# Reshaping a nanobody against an acyl carrier protein

The nanobody covered a patch of helices and adjoining loops on an acyl carrier protein from Cytophagales, where hydrophobic side chains lay among charged ones. All structures and binding outcomes described here were computed rather than measured.

Target: MNVISTYKRIITVFQQYGIKTTGIKKFATFYNDLKMDPVFVMGLIFELELVAKRELVDDQIAMVDSPAQLVTLLINARSENNMLL

Starting nanobody: EVQLLESGGGEVQPGGSLRLSCAASGFTLSTYPMSWYRQAPGKQREWVSTIFVAGFTAYAESVKGRFTISRDNAKNTLYLQMSSLRAEDTAVYYCAKPRPGGPPGSGDDNFYWGQGTLVTVKP

The predicted pose of the binder on its target:
Amino acid sequence: MNVISTYKRIITVFQQYGIKTTGIKKFATFYNDLKMDPVFVMGLIFELELVAKRELVDDQIAMVDSPAQLVTLLINARSENNMLL
Amino acid sequence: EVQLLESGGGEVQPGGSLRLSCAASGFTLSTYPMSWYRQAPGKQREWVSTIFVAGFTAYAESVKGRFTISRDNAKNTLYLQMSSLRAEDTAVYYCAKPRPGGPPGSGDDNFYWGQGTLVTVKP
Repeated sequence: MNVISTYKRIITVFQQYGIKTTGIKKFATFYNDLKMDPVFVMGLIFELELVAKRELVDDQIAMVDSPAQLVTLLINARSENNMLL
Repeated sequence: EVQLLESGGGEVQPGGSLRLSCAASGFTLSTYPMSWYRQAPGKQREWVSTIFVAGFTAYAESVKGRFTISRDNAKNTLYLQMSSLRAEDTAVYYCAKPRPGGPPGSGDDNFYWGQGTLVTVKP
């Protein structure tokens, strides 16, 4: 599964949660800006892990707070497997 | 138009069981994270359980092991199976769907709500 296909699936999940990812809104924080309950943030993270076929470690999960940051963590984790220099 | 219709509430003895239903129309229930909330007299509305799009579930600590959220996609219906009911479970139970463009959160404006169904657990 390529990076473009994974990105499209991630965007679909954000849309299912009512989260806008266009423009500056991708930097809105889940807890402070979007006022999301923690259970929905954790559910969102887990659903995104499933579509990206990646697992974030607890320290990464504790630090994530915006759509753009979460996408970066999920996509960068996949690209590490390419082993390019 | 989004509509949510809860049913299955009633009076029950402590330790009893009830199954709540939420019939959804105007959207495909399985494509959204769907939740149950409840509001006891004189208290704020509180989260009870959520079933997420992929089918995994989460529960408030106070109901874990006693309540089971599920859905029937063919009937477009959300369920809450309640067992080992206690007096503190007495509340109006609401089905909730996230609104478009507003993420799930603590504000009433972030959800479509049903009318609620009353569950009374006798003291």

Numbering is sequential along each chain, not an antibody scheme. The binder's CDR1 initially met target Tyr17, CDR2 covered the helix bearing Phe40 and Glu47, and CDR3 reached the loops around Gly18 and Met36. Each design was made from, and compared with, the best so far, called the reference.

## 1. T31N and G101D

With T31N and G101D, the modelled interface improved, and both were carried forward. The original residues had only grazed the target. In CDR1, Asn31 now formed a backbone-mediated hydrogen bond with target Gln16, while CDR3's Asp101 rested against target Lys20. Opposite charges may have helped, though neither change was tested alone.

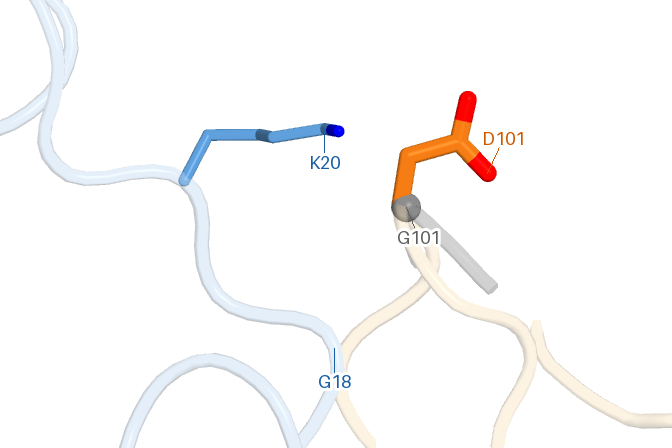
G101D beside target Gly18 and Lys20, with the old residue gray, the new orange and the target blue. Here and below, any dashes link polar atoms that lie close in one sampled model; the description keeps to bonds found in a majority of the models.

## 2. N31H and P103M

N31H and P103M were predicted to be severely damaging. Binder Asn31 had bonded to target Gln16, and Pro103 had nestled against target Gly18, Leu34 and Met36. The variant could not be placed reliably, so its contacts were unknown. Losing proline's rigid ring may have loosened CDR3.

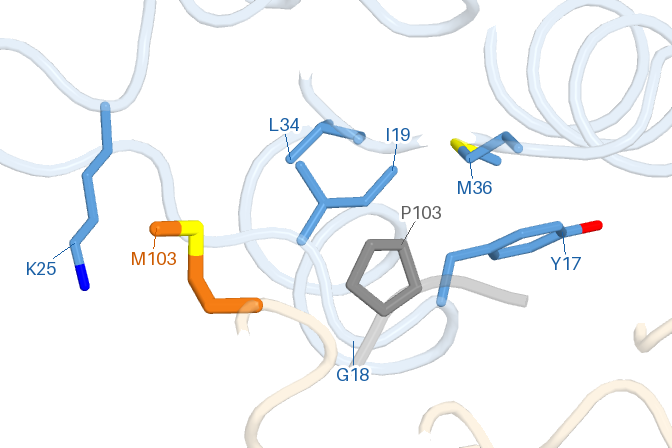
P103M, laid onto the earlier pose, near target Gly18, Leu34 and Met36.

## 3. P33Y and F56Y

The design carrying P33Y and F56Y was far inferior by the score. In CDR1, Tyr33 kept target Tyr17 and added Phe40, but neighboring binder Tyr32 lost target Gln16. In CDR2, Phe56 had covered target Gly43, Phe46 and Glu47, whereas Tyr56 held only Phe46. Either larger side chain could have disturbed the fit.

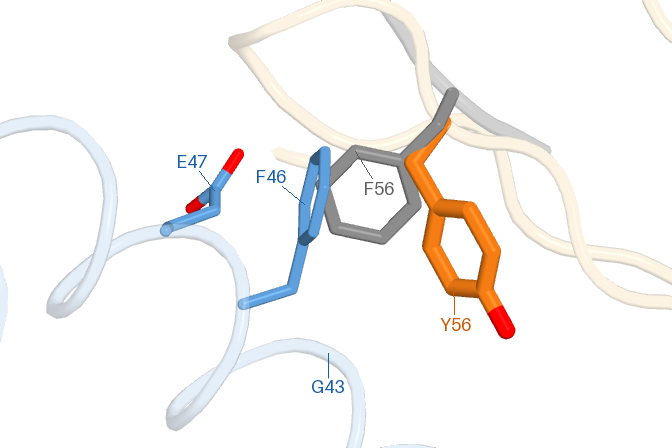
F56Y with target Gly43, Phe46 and Glu47.

## 4. Y32F, V53I and N110S

Y32F, V53I and N110S were computed to be unfavorable. Binder Phe32 retained target Gln16, Ile53 added close contact with target Glu47, and position 110 still had no lasting partner. Despite gains elsewhere, binder Pro103 lost target Leu34 and Met36, and Pro104 lost target Tyr17. Those CDR3 losses may have outweighed the additions.

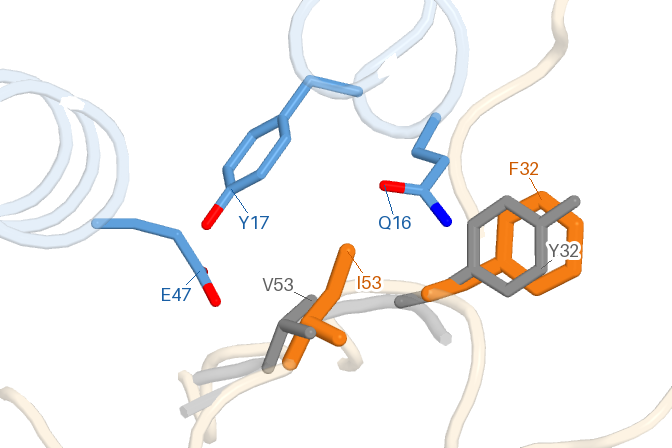
V53I and Y32F near target Gln16, Tyr17 and Glu47.

## 5. V53T, F56Q and F111Y

After V53T, F56Q and F111Y, the modelled interface deteriorated sharply. No trustworthy arrangement emerged. In the reference, Val53 had touched target Gln16, Phe56 the target helix around Gly43, and Phe111 target Phe40. All the replacements added polarity, perhaps making these positions costlier to bury.

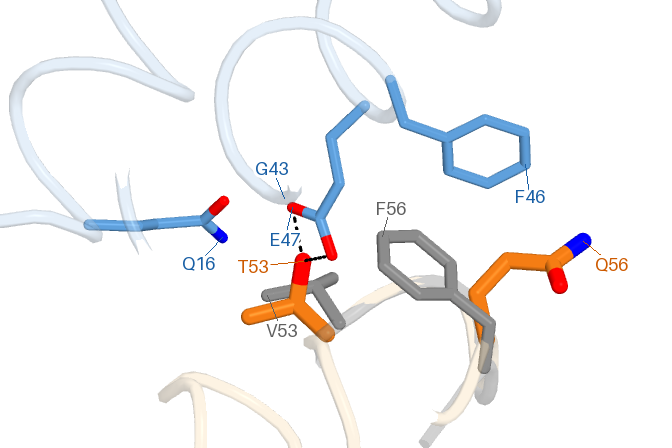
F56Q and V53T with target Gln16, Gly43, Phe46 and Glu47.

## 6. P103L and F111V

P103L and F111V, both in CDR3, were computed to be strongly unfavorable. The binder's placement became uncertain. Both replacements were hydrophobic, suggesting that shape mattered too: leucine might not mimic proline against target Leu34 and Met36, and valine might fall short of target Phe40.

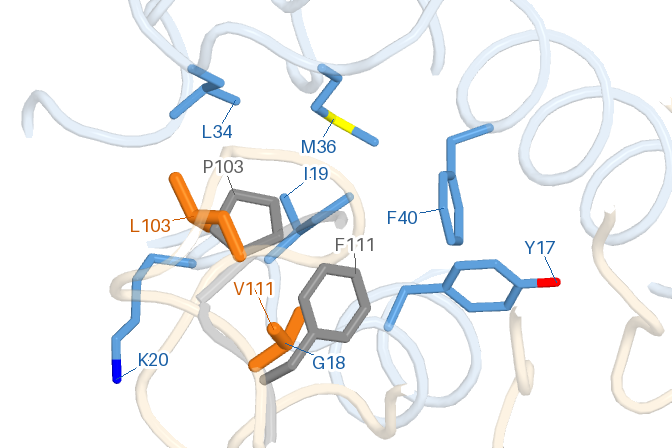
P103L and F111V near target Gly18, Leu34, Met36 and Phe40.

## 7. Y32N, P103R and S106E

Combining Y32N, P103R and S106E gave a much inferior design by the score. There was no dependable complex to inspect. Judging from the reference, Arg103 would bring charge toward hydrophobic target Leu34 and Met36, Glu106 might repel target Asp37, and Asn32 removed a ring that had leaned on target Gln16.

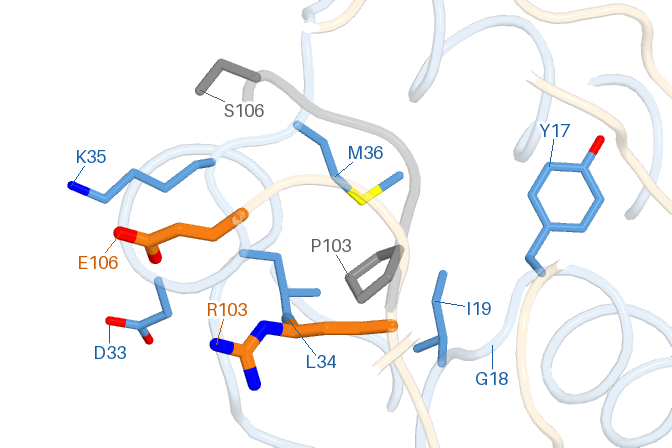
P103R and S106E beside target Leu34, Lys35 and Met36.

## 8. Y32L, F56D and R99Q

Y32L, F56D and R99Q were predicted to be highly damaging. The new contacts could not be established. Binder Tyr32 had met target Gln16, while Arg99 had only brushed target Gly18. One plausible cost was replacing binder Phe56 with a negative charge near target Glu47.

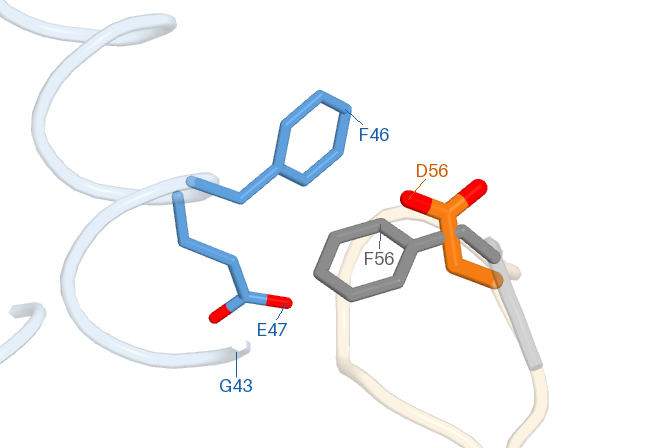
F56D alongside target Gly43, Phe46 and Glu47.

## 9. V53I, G102I and S106L

With V53I, G102I and S106L, the modelled interface improved greatly, making this the new reference. Binder Ile53 preserved valine's contact with target Gln16 and backbone hydrogen bond to Glu47, while its extra bulk pressed against Tyr17 and Glu47.

In CDR3, glancing contacts became definite: Ile102 formed a backbone-to-backbone hydrogen bond with target Gly18, and Leu106 settled against target Asp37. Replacing flexible glycine may have steadied the loop, although no single change could be given the credit. Elsewhere, binder Pro33 gained target Phe40, while binder Phe52 lost target Tyr17 and Phe40.

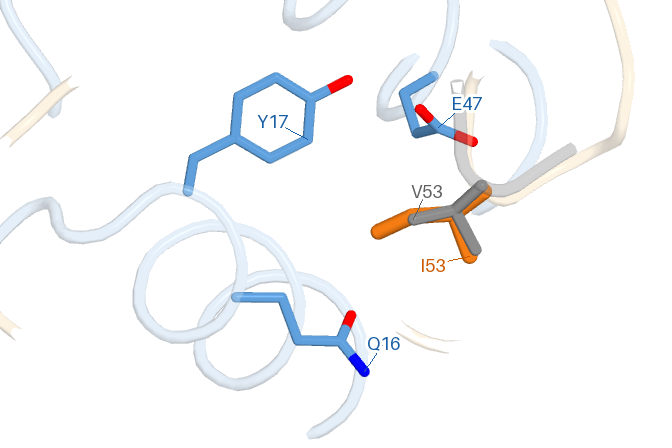
V53I among target Gln16, Tyr17 and Glu47.

## 10. S35M and P104M

S35M and P104M were computed to be very unfavorable. Binder Met35 reached target Phe40, which serine had only skimmed. Met104 kept proline's backbone bond to target Asp37 but lost Met36, and adjacent binder Pro103 lost target Gly18 and Ile19. A more flexible residue at 104 may have reshaped CDR3.

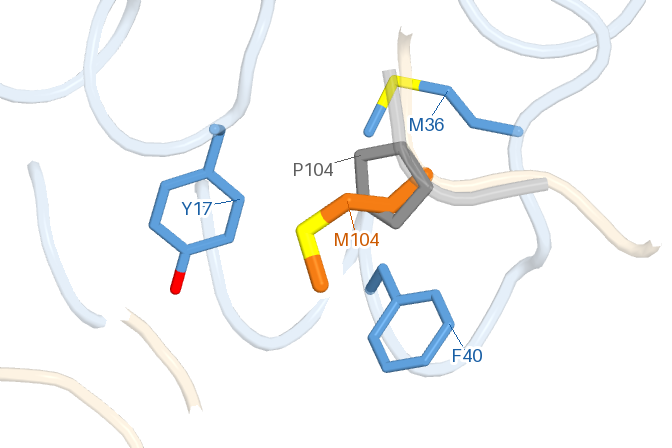
P104M with target Tyr17, Met36 and Phe40.

## 11. A58G and D101N

A58G and D101N were predicted to be tolerated, with no clear difference, and the reference stayed. Binder position 58 had no persistent target contact either way. Asn101 lay against target Lys20 as aspartate had, suggesting that a negative charge was not essential there.

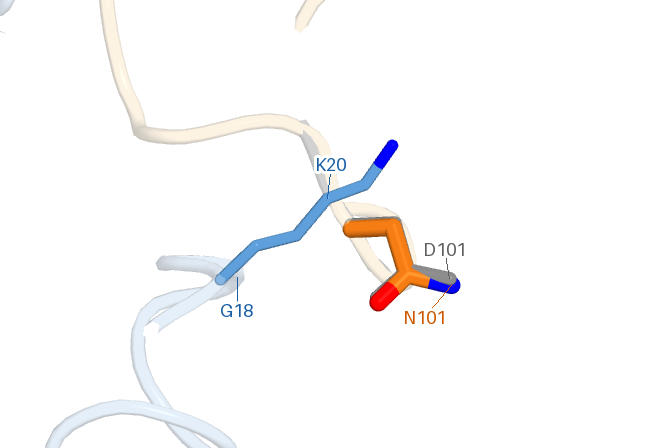
D101N beside target Gly18 and Lys20.

## 12. D101H, P103N and F111Y

With D101H, P103N and F111Y, the modelled interface deteriorated greatly. Binder His101 traded target Lys20 for a backbone bond with Gly18. Asn103 gave up proline's site among target Gly18, Ile19, Leu34 and Met36, merely grazing Lys25, and binder Tyr111 scarcely reached target Phe40. Binder Pro104 also lost its bond to target Asp37, consistent with a displaced CDR3.

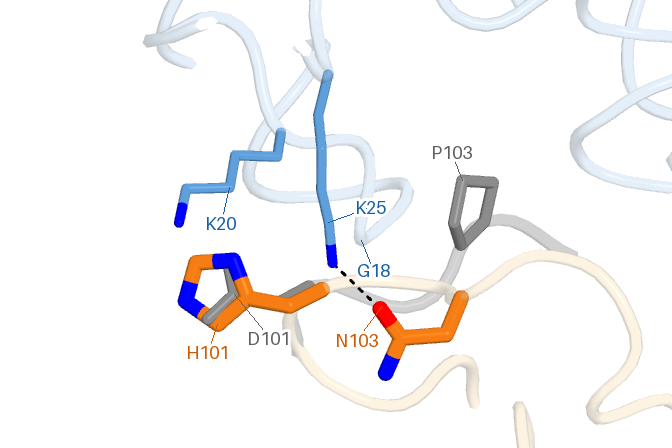
P103N and D101H near target Gly18, Lys20 and Lys25, with the old binder laid onto the new pose.

## 13. F56Q, L106D and F111M

By the score, F56Q, L106D and F111M made a far inferior design. Binder Gln56 retained target Phe46 but lost Gly43, Glu47 and Leu50. Asp106 put a negative charge close to target Asp37, probably causing repulsion where leucine had fitted. Binder Met111 still touched target Phe40.

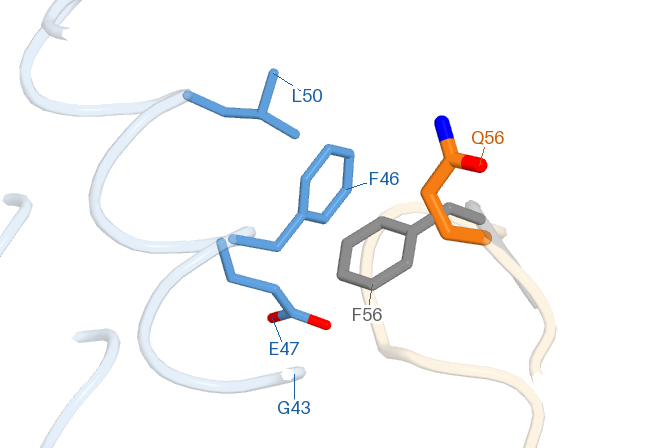
F56Q with target Gly43, Phe46, Glu47 and Leu50.

## 14. I53S and F111V

I53S together with F111V was predicted to be very damaging. Binder Ser53 kept the backbone bond to target Glu47 but lost isoleucine's close fit against Gln16, Tyr17 and Glu47. Val111 no longer held target Phe40. Binder Phe52 regained target Tyr17 and Phe40, apparently too little to offset the shorter side chains.

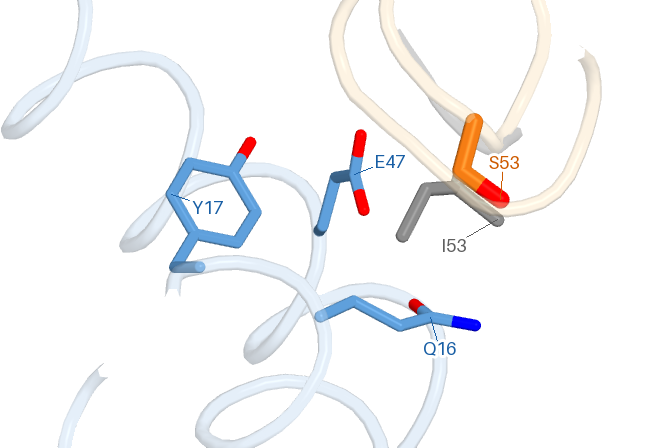
I53S near target Gln16, Tyr17 and Glu47.

## 15. F56D and G105A

F56D and G105A were computed to be highly unfavorable. Of the target residues under binder Phe56, aspartate retained only Phe46. In CDR3, Ala105 made firmer contact with target Lys35, while Pro103 lost target Gly18. Exchanging a broad ring for an acid near target Glu47 was a likely liability.

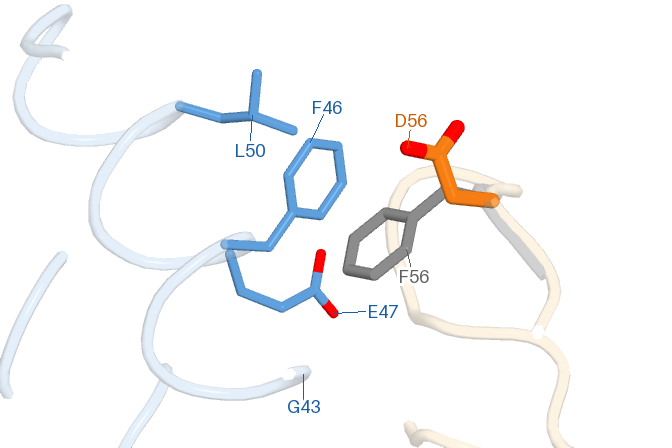
F56D beside target Gly43, Phe46, Glu47 and Leu50.

## 16. I53V and N110S

Following I53V and N110S, the modelled interface deteriorated. Binder Val53 kept target Gln16 and the backbone bond to Glu47, but no longer nestled against Tyr17 or Glu47. That suggested a benefit from isoleucine's reach. However, N110S also appeared in design 4, and it may have carried a cost that target contacts did not explain.

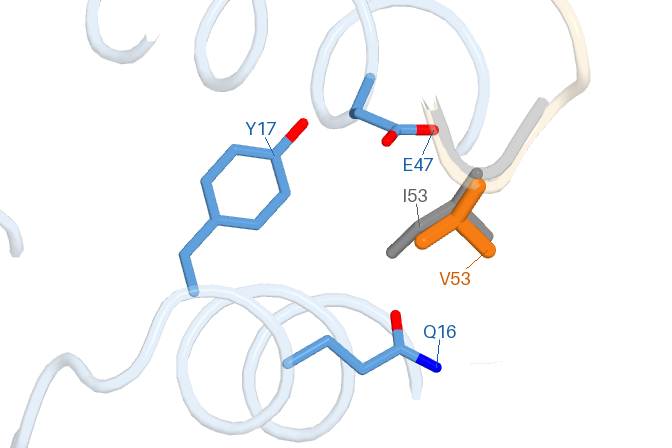
I53V with target Gln16, Tyr17 and Glu47.

## 17. F52T, F56Y and G105P

The combination of F52T, F56Y and G105P was predicted to be severely damaging. The binder's position was left unresolved. Its Phe52 and Phe56 had both lain over target Gly43, and Gly105 had skirted the target loop around Met36. Altered aromatic coverage or a backbone constrained by proline could have been responsible.

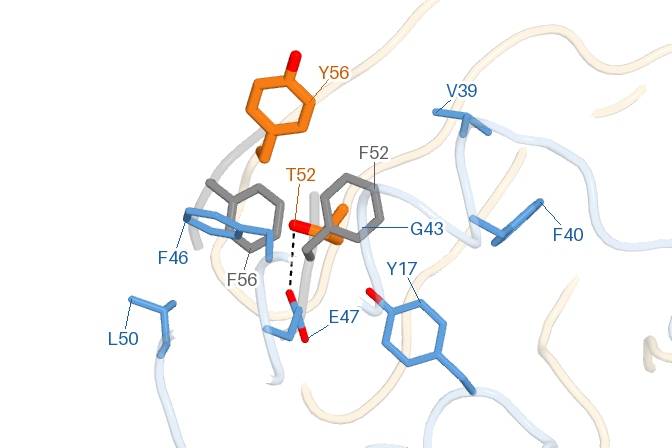
F56Y and F52T near target Phe40, Gly43, Phe46 and Glu47.

## 18. F56W and D101T

F56W and D101T produced a design that was much inferior by the score. Binder Thr101 maintained contact with target Lys20. Trp56 covered target Gly43 and Phe46 but lost Glu47 and Leu50, suggesting that the larger ring sat less well along the helix.

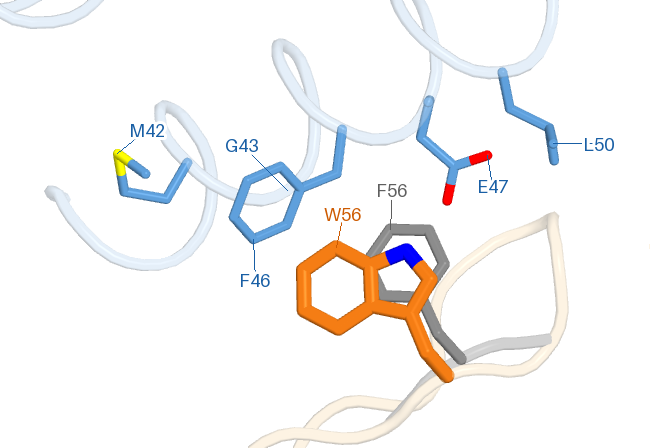
F56W with target Met42, Gly43, Phe46, Glu47 and Leu50.

## What this target wants from a binder

Design 9 was the best overall, carrying T31N, V53I, G101D, G102I and S106L. It was far superior to the start by the score, and its interface was confidently predicted.

Final nanobody: EVQLLESGGGEVQPGGSLRLSCAASGFTLSNYPMSWYRQAPGKQREWVSTIFIAGFTAYAESVKGRFTISRDNAKNTLYLQMSSLRAEDTAVYYCAKPRPDIPPGLGDDNFYWGQGTLVTVKP

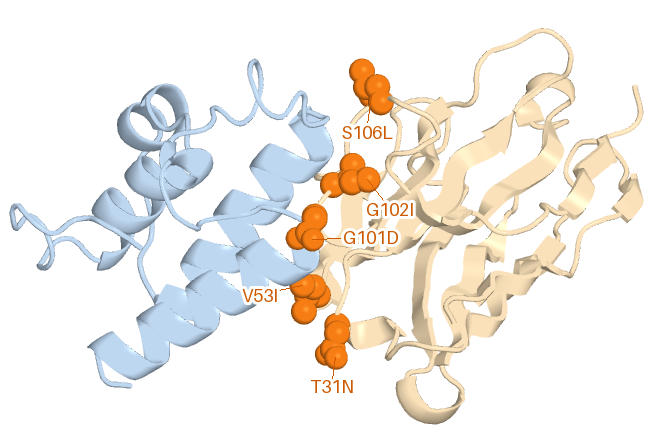
The final complex, with the target pale blue, the binder pale orange and side chains differing from the start as orange spheres.

In CDR2, the predictions favored phenylalanine at 56, lying where target Gly43 left room for a ring, and a branched hydrophobic residue at 53, probably isoleucine, between target Gln16, Tyr17 and Glu47. In CDR1, they favored Asn31 and Tyr32 beside target Gln16, with compact Pro33 against target Tyr17 and Phe40.

In CDR3, they favored Pro103 and Pro104 against the target's hydrophobic residues around Met36, with backbone hydrogen bonds from Ile102 and Pro104 to target Gly18 and Asp37. Binder Phe111 met target Phe40, and uncharged Leu106 sat beside target Asp37. Position 101 accepted aspartate or asparagine.

The predictions argued against acids near target Asp37 or Glu47 and against shortening binder residue 53. Every design that replaced binder Phe56, Pro103, Pro104 or Phe111 fared far worse, even with similar side chains. Because changes always came in groups, these preferences for individual positions remained inferences.